# Reading a Helical Binder Against a Four-Helix Bundle

A tyrosine in a loop is the landmark of this site. Its side chain is a broad aromatic ring with a polar tip, so a binder can meet it with greasy, flat or hydrogen-bonding groups. The target is a four helix bundle protein from Bacteroidota, and the binder is a 65-residue minibinder. Structures and binding effects here are all computed; none has been measured.

Target sequence: MAEENSIYSKPVYNLEERTYRFAKNVRIYIKKLPQTLANIEDAKQLIKSSGSVGANYIEANEALGKKDFAMRVKISRKEAKESAYFLKLIYETNPKEFEKEGIELYNDAVQLKKYCHQLLKSQNSNL

Starting binder sequence: SDEERRAALAKLEKYSGDDSPNRSVAKAFLEALKATPPDTEEGFKLMRKAMEQLVIIEVDKEARQ

The predicted pose of the binder on its target:
Amino acid sequence: MAEENSIYSKPVYNLEERTYRFAKNVRIYIKKLPQTLANIEDAKQLIKSSGSVGANYIEANEALGKKDFAMRVKISRKEAKESAYFLKLIYETNPKEFEKEGIELYNDAVQLKKYCHQLLKSQNSNL
Amino acid sequence: SDEERRAALAKLEKYSGDDSPNRSVAKAFLEALKATPPDTEEGFKLMRKAMEQLVIIEVDKEARQ
Repeated sequence: MAEENSIYSKPVYNLEERTYRFAKNVRIYIKKLPQTLANIEDAKQLIKSSGSVGANYIEANEALGKKDFAMRVKISRKEAKESAYFLKLIYETNPKEFEKEGIELYNDAVQLKKYCHQLLKSQNSNL
Repeated sequence: SDEERRAALAKLEKYSGDDSPNRSVAKAFLEALKATPPDTEEGFKLMRKAMEQLVIIEVDKEARQ
């Protein structure tokens, strides 16, 4: 049978894969940037934060209780917010040719933050 | 928690009745959750995966607006 679902898109059905793809795409984007002092320093921060979104979500999935899960998801949310901040800094301070991809990654980071936020709300994590 | 479980099951029932691409996934999770004792490690893990899917569905819907 033909696998028609795979010919239109590669829908991402889990957050571990979505966070990994985000971190991967950030690294690809960073390689394209001019090697200015600001870009080098911002890229260091962004590499750490973008990788940490997924790393902490993996740990959340291994959590033994609700409080440990919520703690890890809060960290992932924080790292997604930080990633969005540095992405905006980068695409607003570099030539226009880097803007479209930067905005797309910024929107990805915002979506990851929203997933984390909604997970916390669904867990009633008002701690 | 029982409240968390009720809310998740209600959302899964909603999406399993919708004419949407998420119907089959919602239906599968709904059936699996009803068949799995909730106060077990297996039940907790299954609920966590179900909630992940619900969050993905809902956030992705907002992104299309």

The landmark is the target's Y13. Around it lie the target's loop residues K10, V12, N14, A63 and L64, and helix residues including L15, R18, Y57, E62, K66, F69 and Y115.

Most of the binder's modelled contacts come from its helix 3. There, R48 hydrogen-bonds to the backbone of target A63, E52 reaches N14, L15 and Y57, and Q53 hydrogen-bonds to the backbone of Y13. I56 packs against Y13, N14 and L15, while V55 and V59 cover Y115. D60 pairs with R18. From helix 1, E4 forms a salt bridge with K66.

Each mutant below is compared with the parent, the best design so far. The starting binder is the first parent.

## S1→D with M47→L

Problem: Would you expect S1→D together with M47→L to destabilise the binder–target complex?

Solution: No, predicted stability stays about the same, and the parent is kept. S1 lies in a loop and only grazes target K66; D1 has no lasting contact. M47, on helix 3, touches nothing on the target, and neither does L47. Edits this far from the partner probably have little to act on.

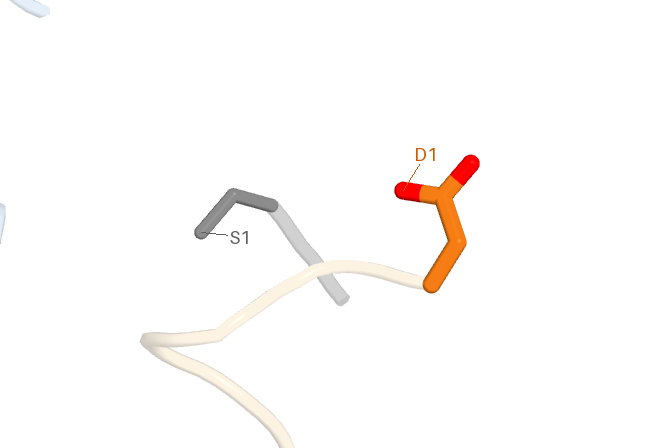
S1→D in close-up, old side chain gray and new one orange, with no target residue (blue) near enough to be drawn. Dashes in these pictures mark polar contacts in a single prediction; the text goes by what most predictions agree on, which may be fewer bonds.

## D60→E

Problem: Will the target be bound less tightly after D60→E, on helix 3?

Solution: Yes, less tightly, by prediction, so the parent stands. D60 forms a salt bridge with target R18 and a hydrogen bond with Y115. E60 keeps both. The charge is the same and the side chain is one carbon longer, but the listed contacts do not explain the loss.

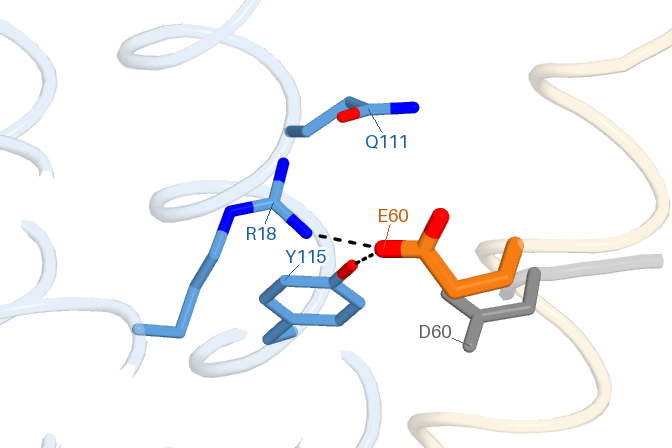
D60→E in close-up, with target residues R18, Q111 and Y115.

## R48→N with E52→G

Problem: Suppose R48→N and E52→G were introduced into the binder together. What would happen to its binding?

Solution: It would likely improve, and this mutant becomes the parent. N48 hydrogen-bonds to the backbone of target A60, N61 and A63, where R48 reached only A63. G52 gives up E52's contacts with N14, L15 and Y57. Elsewhere D60 loses its salt bridge with R18. Asparagine's small polar side chain may suit this exposed backbone, but the pair alone cannot say which edit helps.

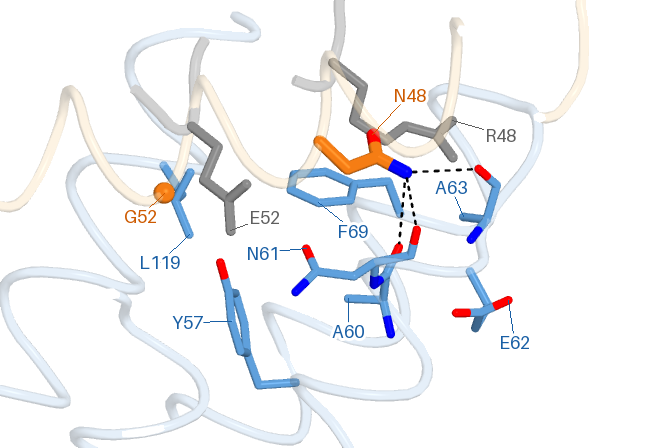
R48→N and E52→G in close-up, with target residues including A60, N61, A63, F69 and Y57.

## N48→R

Problem: Good or bad for binding: N48→R, which restores arginine while G52 stays?

Solution: Bad, according to the model, and N48 is retained. R48 still hydrogen-bonds to the backbone of target A60 and A63 and packs on N61 and F69, but the hydrogen bond to N61's backbone goes. E4 also loses its salt bridge with K66. Those lost polar contacts may account for the drop. With G52 held constant, this mutant isolates position 48 and favors asparagine there.

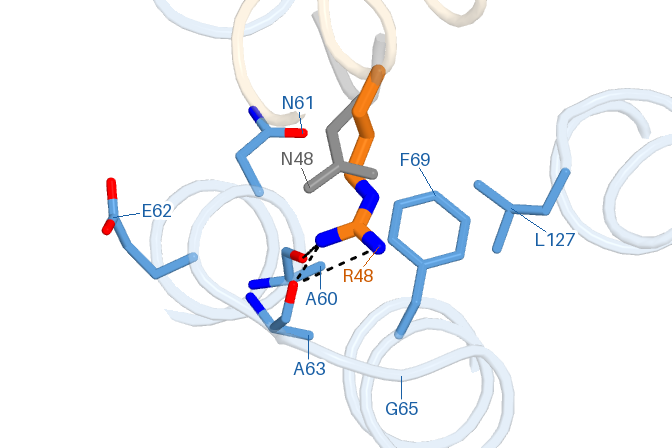
N48→R in close-up, with target residues including A60, N61, A63 and F69.

## N22→H

Problem: Would you expect N22→H, on helix 2, to destabilise the complex?

Solution: Yes, the complex is predicted to be less stable, so the edit is dropped. N22 has no lasting target contact, and H22 comes only marginally near V12. Meanwhile E4 stops packing on K66 and V25 stops packing on P11. The new ring seems to find too little to rest on to offset those losses.

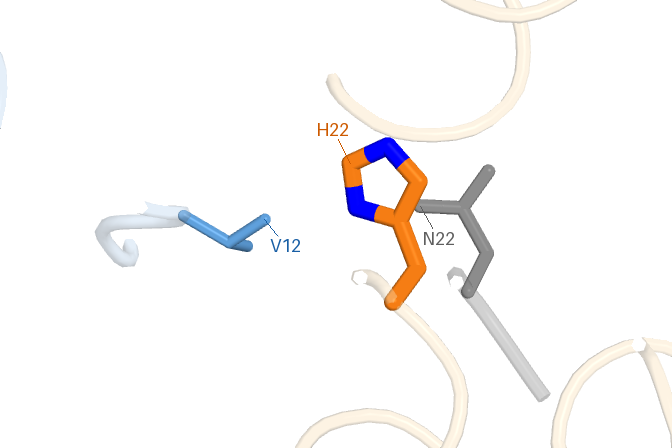
N22→H in close-up, with target residue V12.

## K45→E with E42→L

Problem: Will the target be bound less tightly after K45→E and E42→L, both on helix 3?

Solution: Yes, less tightly, the prediction says, and the parent remains. K45 forms a salt bridge with target E62 and packs on L64; E45 merely approaches N61. Two negative charges would repel, which plausibly hurts here. Position 42 touches nothing before or after, yet the edits came together, so the blame cannot be assigned firmly.

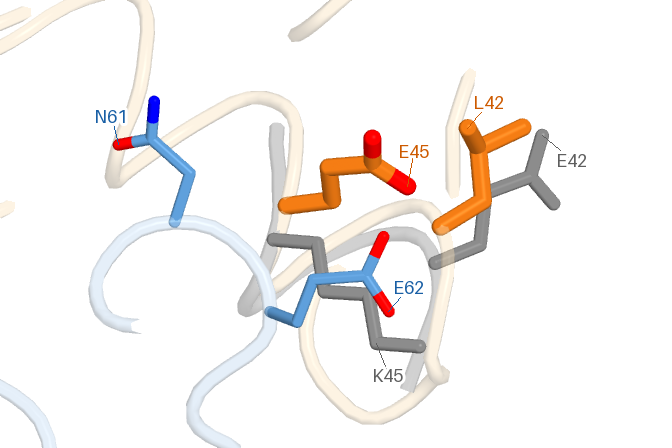
K45→E and E42→L in close-up, with target residues N61 and E62.

## Q53→F

Problem: Suppose Q53→F were introduced into helix 3. What would happen to binding?

Solution: It would likely improve, and F53 joins the parent. Q53 only skims target Y13 and N14, whereas F53 packs firmly on Y13. Two aromatic rings are natural partners, a likely source of the gain. Binder N22 now also packs on Y13, and F44 picks up G65 and K66, although K45 loses L64 and V25 loses P11.

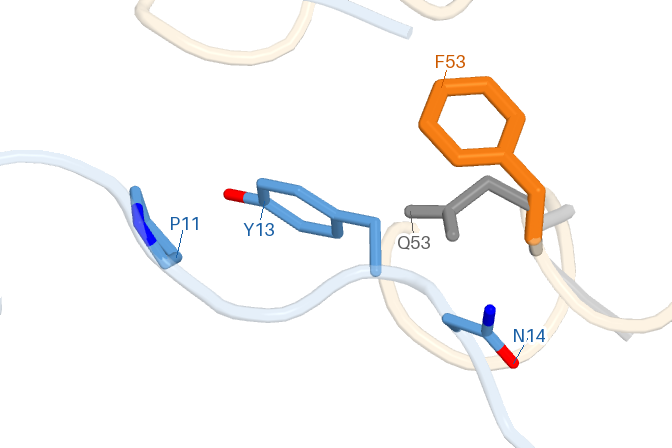
Q53→F in close-up, with target residues P11, Y13 and N14.

## A8→T

Problem: Good or bad for binding: A8→T, on helix 1?

Solution: Neither, as far as the model can tell, and the parent is unchanged. Neither A8 nor T8 has a lasting contact with the target. D60 regains its salt bridge with target R18, but this brings no predicted benefit.

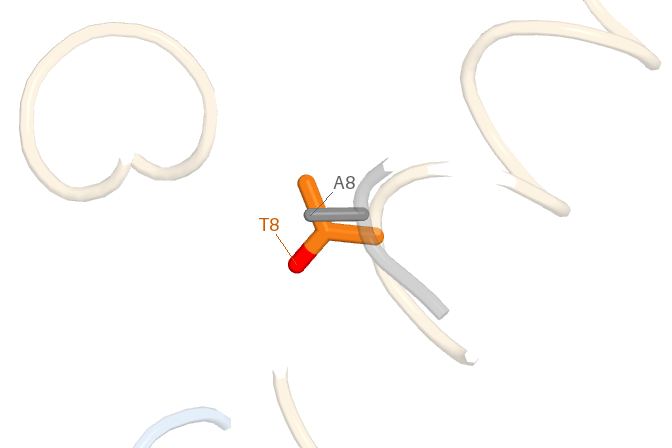
A8→T in close-up, with no target residue near enough to be drawn.

## E4→Y with I56→Y

Problem: Would you expect E4→Y and I56→Y, made together, to destabilise the complex?

Solution: Yes, the complex is predicted to be weaker, and both edits are discarded. Y4 packs on target S122 and Q123 but cannot keep E4's salt bridge with K66. Y56 holds on to Y13, N14, L15 and Y115 and adds R18. However, D60 loses its hydrogen bonds to Q111 and Y115, which may be part of the cost. The two edits are not separated here.

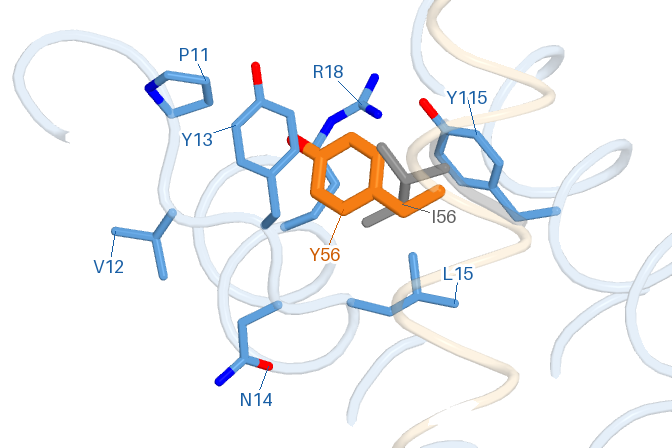
I56→Y in close-up, with target residues including Y13, L15, R18 and Y115.

## V25→A

Problem: Will the target be bound less tightly after V25→A, on helix 2?

Solution: No, about equally tightly, by prediction, and V25 stays. In this parent V25 has no lasting target contact, and neither does A25. Trimming a side chain that is not engaged probably costs little.

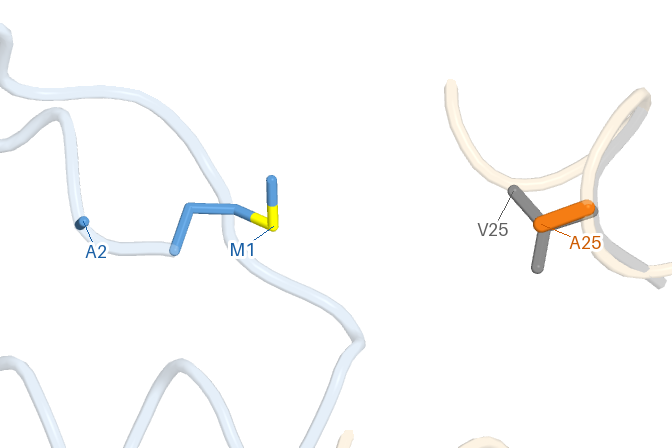
V25→A in close-up, with target residues M1 and A2.

## G52→N

Problem: Suppose G52→N were introduced into helix 3. What would happen to binding?

Solution: It would probably weaken severely, so G52 is kept. G52 sits close to target L15, Y57 and L119 without truly packing on them. With N52, the model no longer settles on a trustworthy arrangement of the two proteins, so there are no contacts to read. Size alone is a poor explanation, since the larger E52 was accommodated in the starting binder; the cause stays open.

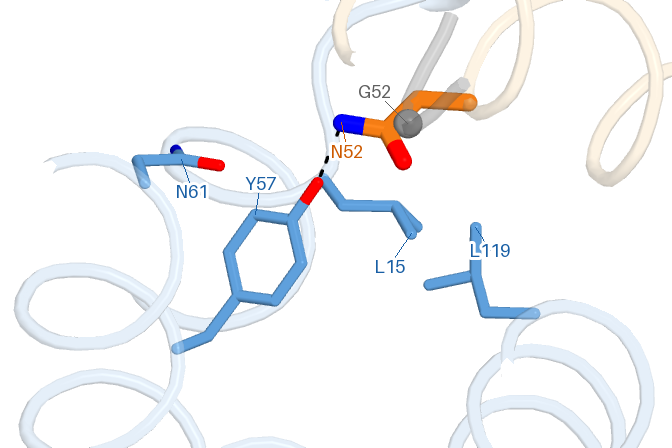
G52→N in close-up, with target residues L15, Y57, N61 and L119.

## I56→F

Problem: Good or bad for binding: I56→F?

Solution: Bad, and by a large predicted margin; I56 remains. I56 packs on target Y13, N14, L15 and Y115. F56 keeps only Y115 and adds V12, and the whole binder moves. N22 and I57 both lose Y13. The bulkier, rigid ring may not fit where isoleucine did.

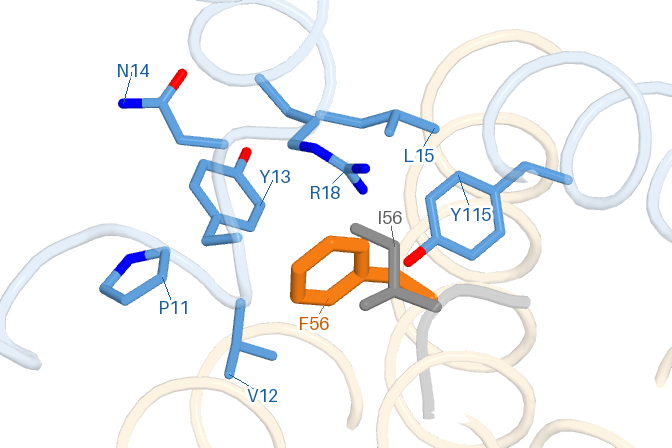
I56→F in close-up, with target residues including V12, Y13, L15 and Y115.

## E4→K

Problem: Would you expect E4→K, on helix 1, to destabilise the complex?

Solution: No, predicted stability is about the same, and E4 stays in the parent. The reversed charge ends the salt bridge with target K66, and K4 packs on S122 and N124 instead. Those new contacts may compensate, so this salt bridge does not look essential.

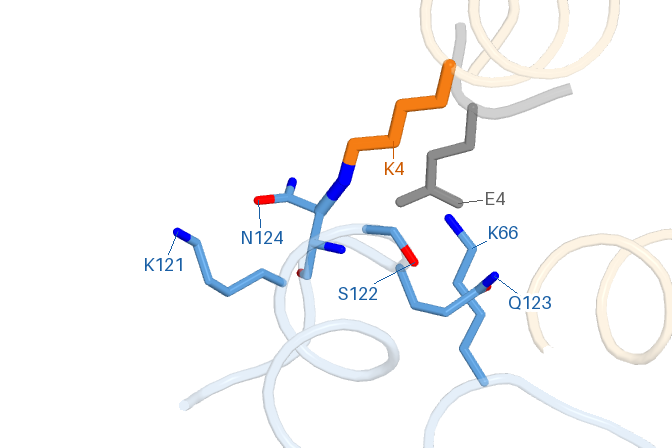
E4→K in close-up, with target residues including K66, S122, Q123 and N124.

## I56→K

Problem: Will the target be bound less tightly after I56→K?

Solution: No, about equally tightly, the model suggests, and the parent holds. K56 still packs on target Y13, L15 and Y115, adds R18, and hydrogen-bonds to the backbone of V12, while N14 is lost. Lysine's long, partly greasy chain can plausibly stand in for isoleucine here.

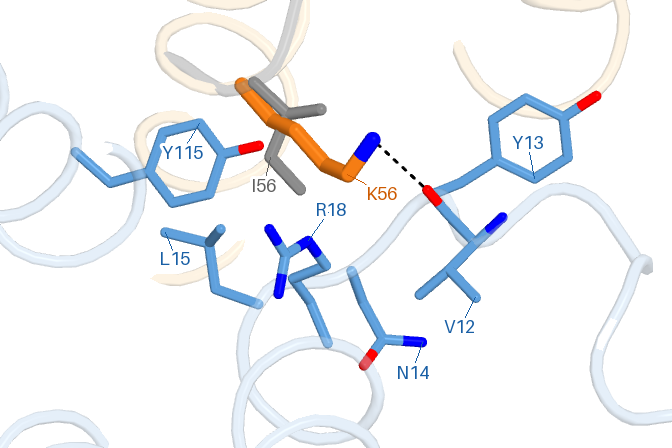
I56→K in close-up, with target residues including V12, Y13, L15 and R18.

## N22→H, now beside F53

Problem: Suppose N22→H were introduced again, into a parent that carries F53. What would happen to binding?

Solution: It would likely improve this time, and H22 is carried forward. N22 already packs on target Y13 in this parent, and H22 does too. An aromatic ring probably makes a better neighbour for tyrosine than asparagine's small amide. The same edit fared worse earlier, when position 22 did not reach Y13.

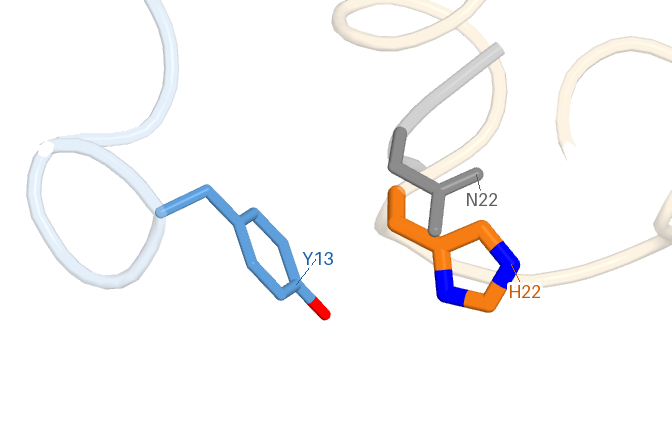
N22→H in close-up, with target residue Y13.

## F44→I

Problem: Good or bad for binding: F44→I, on helix 3?

Solution: Good, by prediction, and I44 enters the parent. F44 spreads over target A63, L64, G65 and K66, while I44 packs on L64 alone. Nearby, K45 packs on L64 again, and N48 regains its packing and backbone hydrogen bond at N61. A smaller greasy side chain may leave its neighbours better placed.

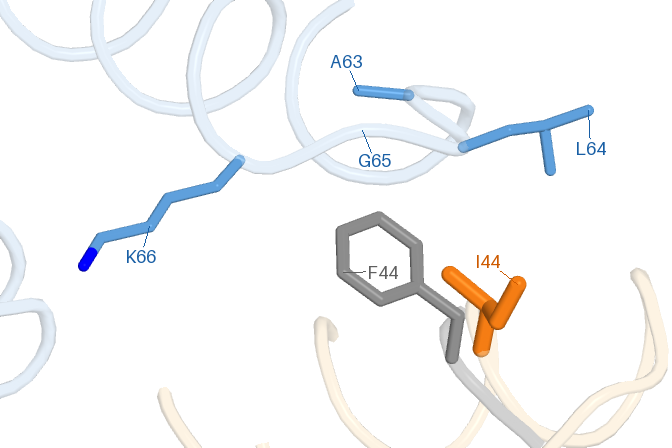
F44→I in close-up, with target residues A63, L64, G65 and K66.

## The final design

The last parent is the overall best, predicted to be far better than the starting binder. It carries N22→H, F44→I, R48→N, E52→G and Q53→F.

Final binder sequence: SDEERRAALAKLEKYSGDDSPHRSVAKAFLEALKATPPDTEEGIKLMNKAMGFLVIIEVDKEARQ

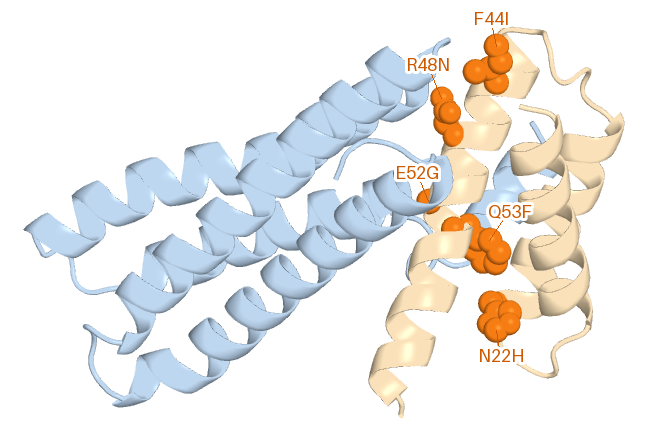
The whole final complex, target pale blue and binder pale orange, with the side chains that differ from the start as orange spheres.

## What this target wants from a binder

The predictions favor an aromatic grip on target Y13: phenylalanine at binder position 53, with histidine at 22 once that phenylalanine is present. Position 56, between Y13 and Y115, accepts isoleucine or lysine about equally. Phenylalanine there is strongly disfavored, and tyrosine did poorly in a mutant that also changed position 4.

Around target N61 and A63, position 48 favors asparagine, small and polar, over arginine. Position 44 favors isoleucine over phenylalanine against L64. Lysine at 45 suits the negative E62, and a negative residue there is best avoided, though that evidence comes from a paired edit.

Keep aspartate at 60, where glutamate did worse. Keep glycine at 52 and avoid asparagine, remembering that glycine's own benefit over glutamate was never isolated. Position 4 tolerates either charge. Changes at 8 and 25, or at 1 and 47 together, made little predicted difference. V55 and V59 place greasy side chains on Y115, but no mutant tested them.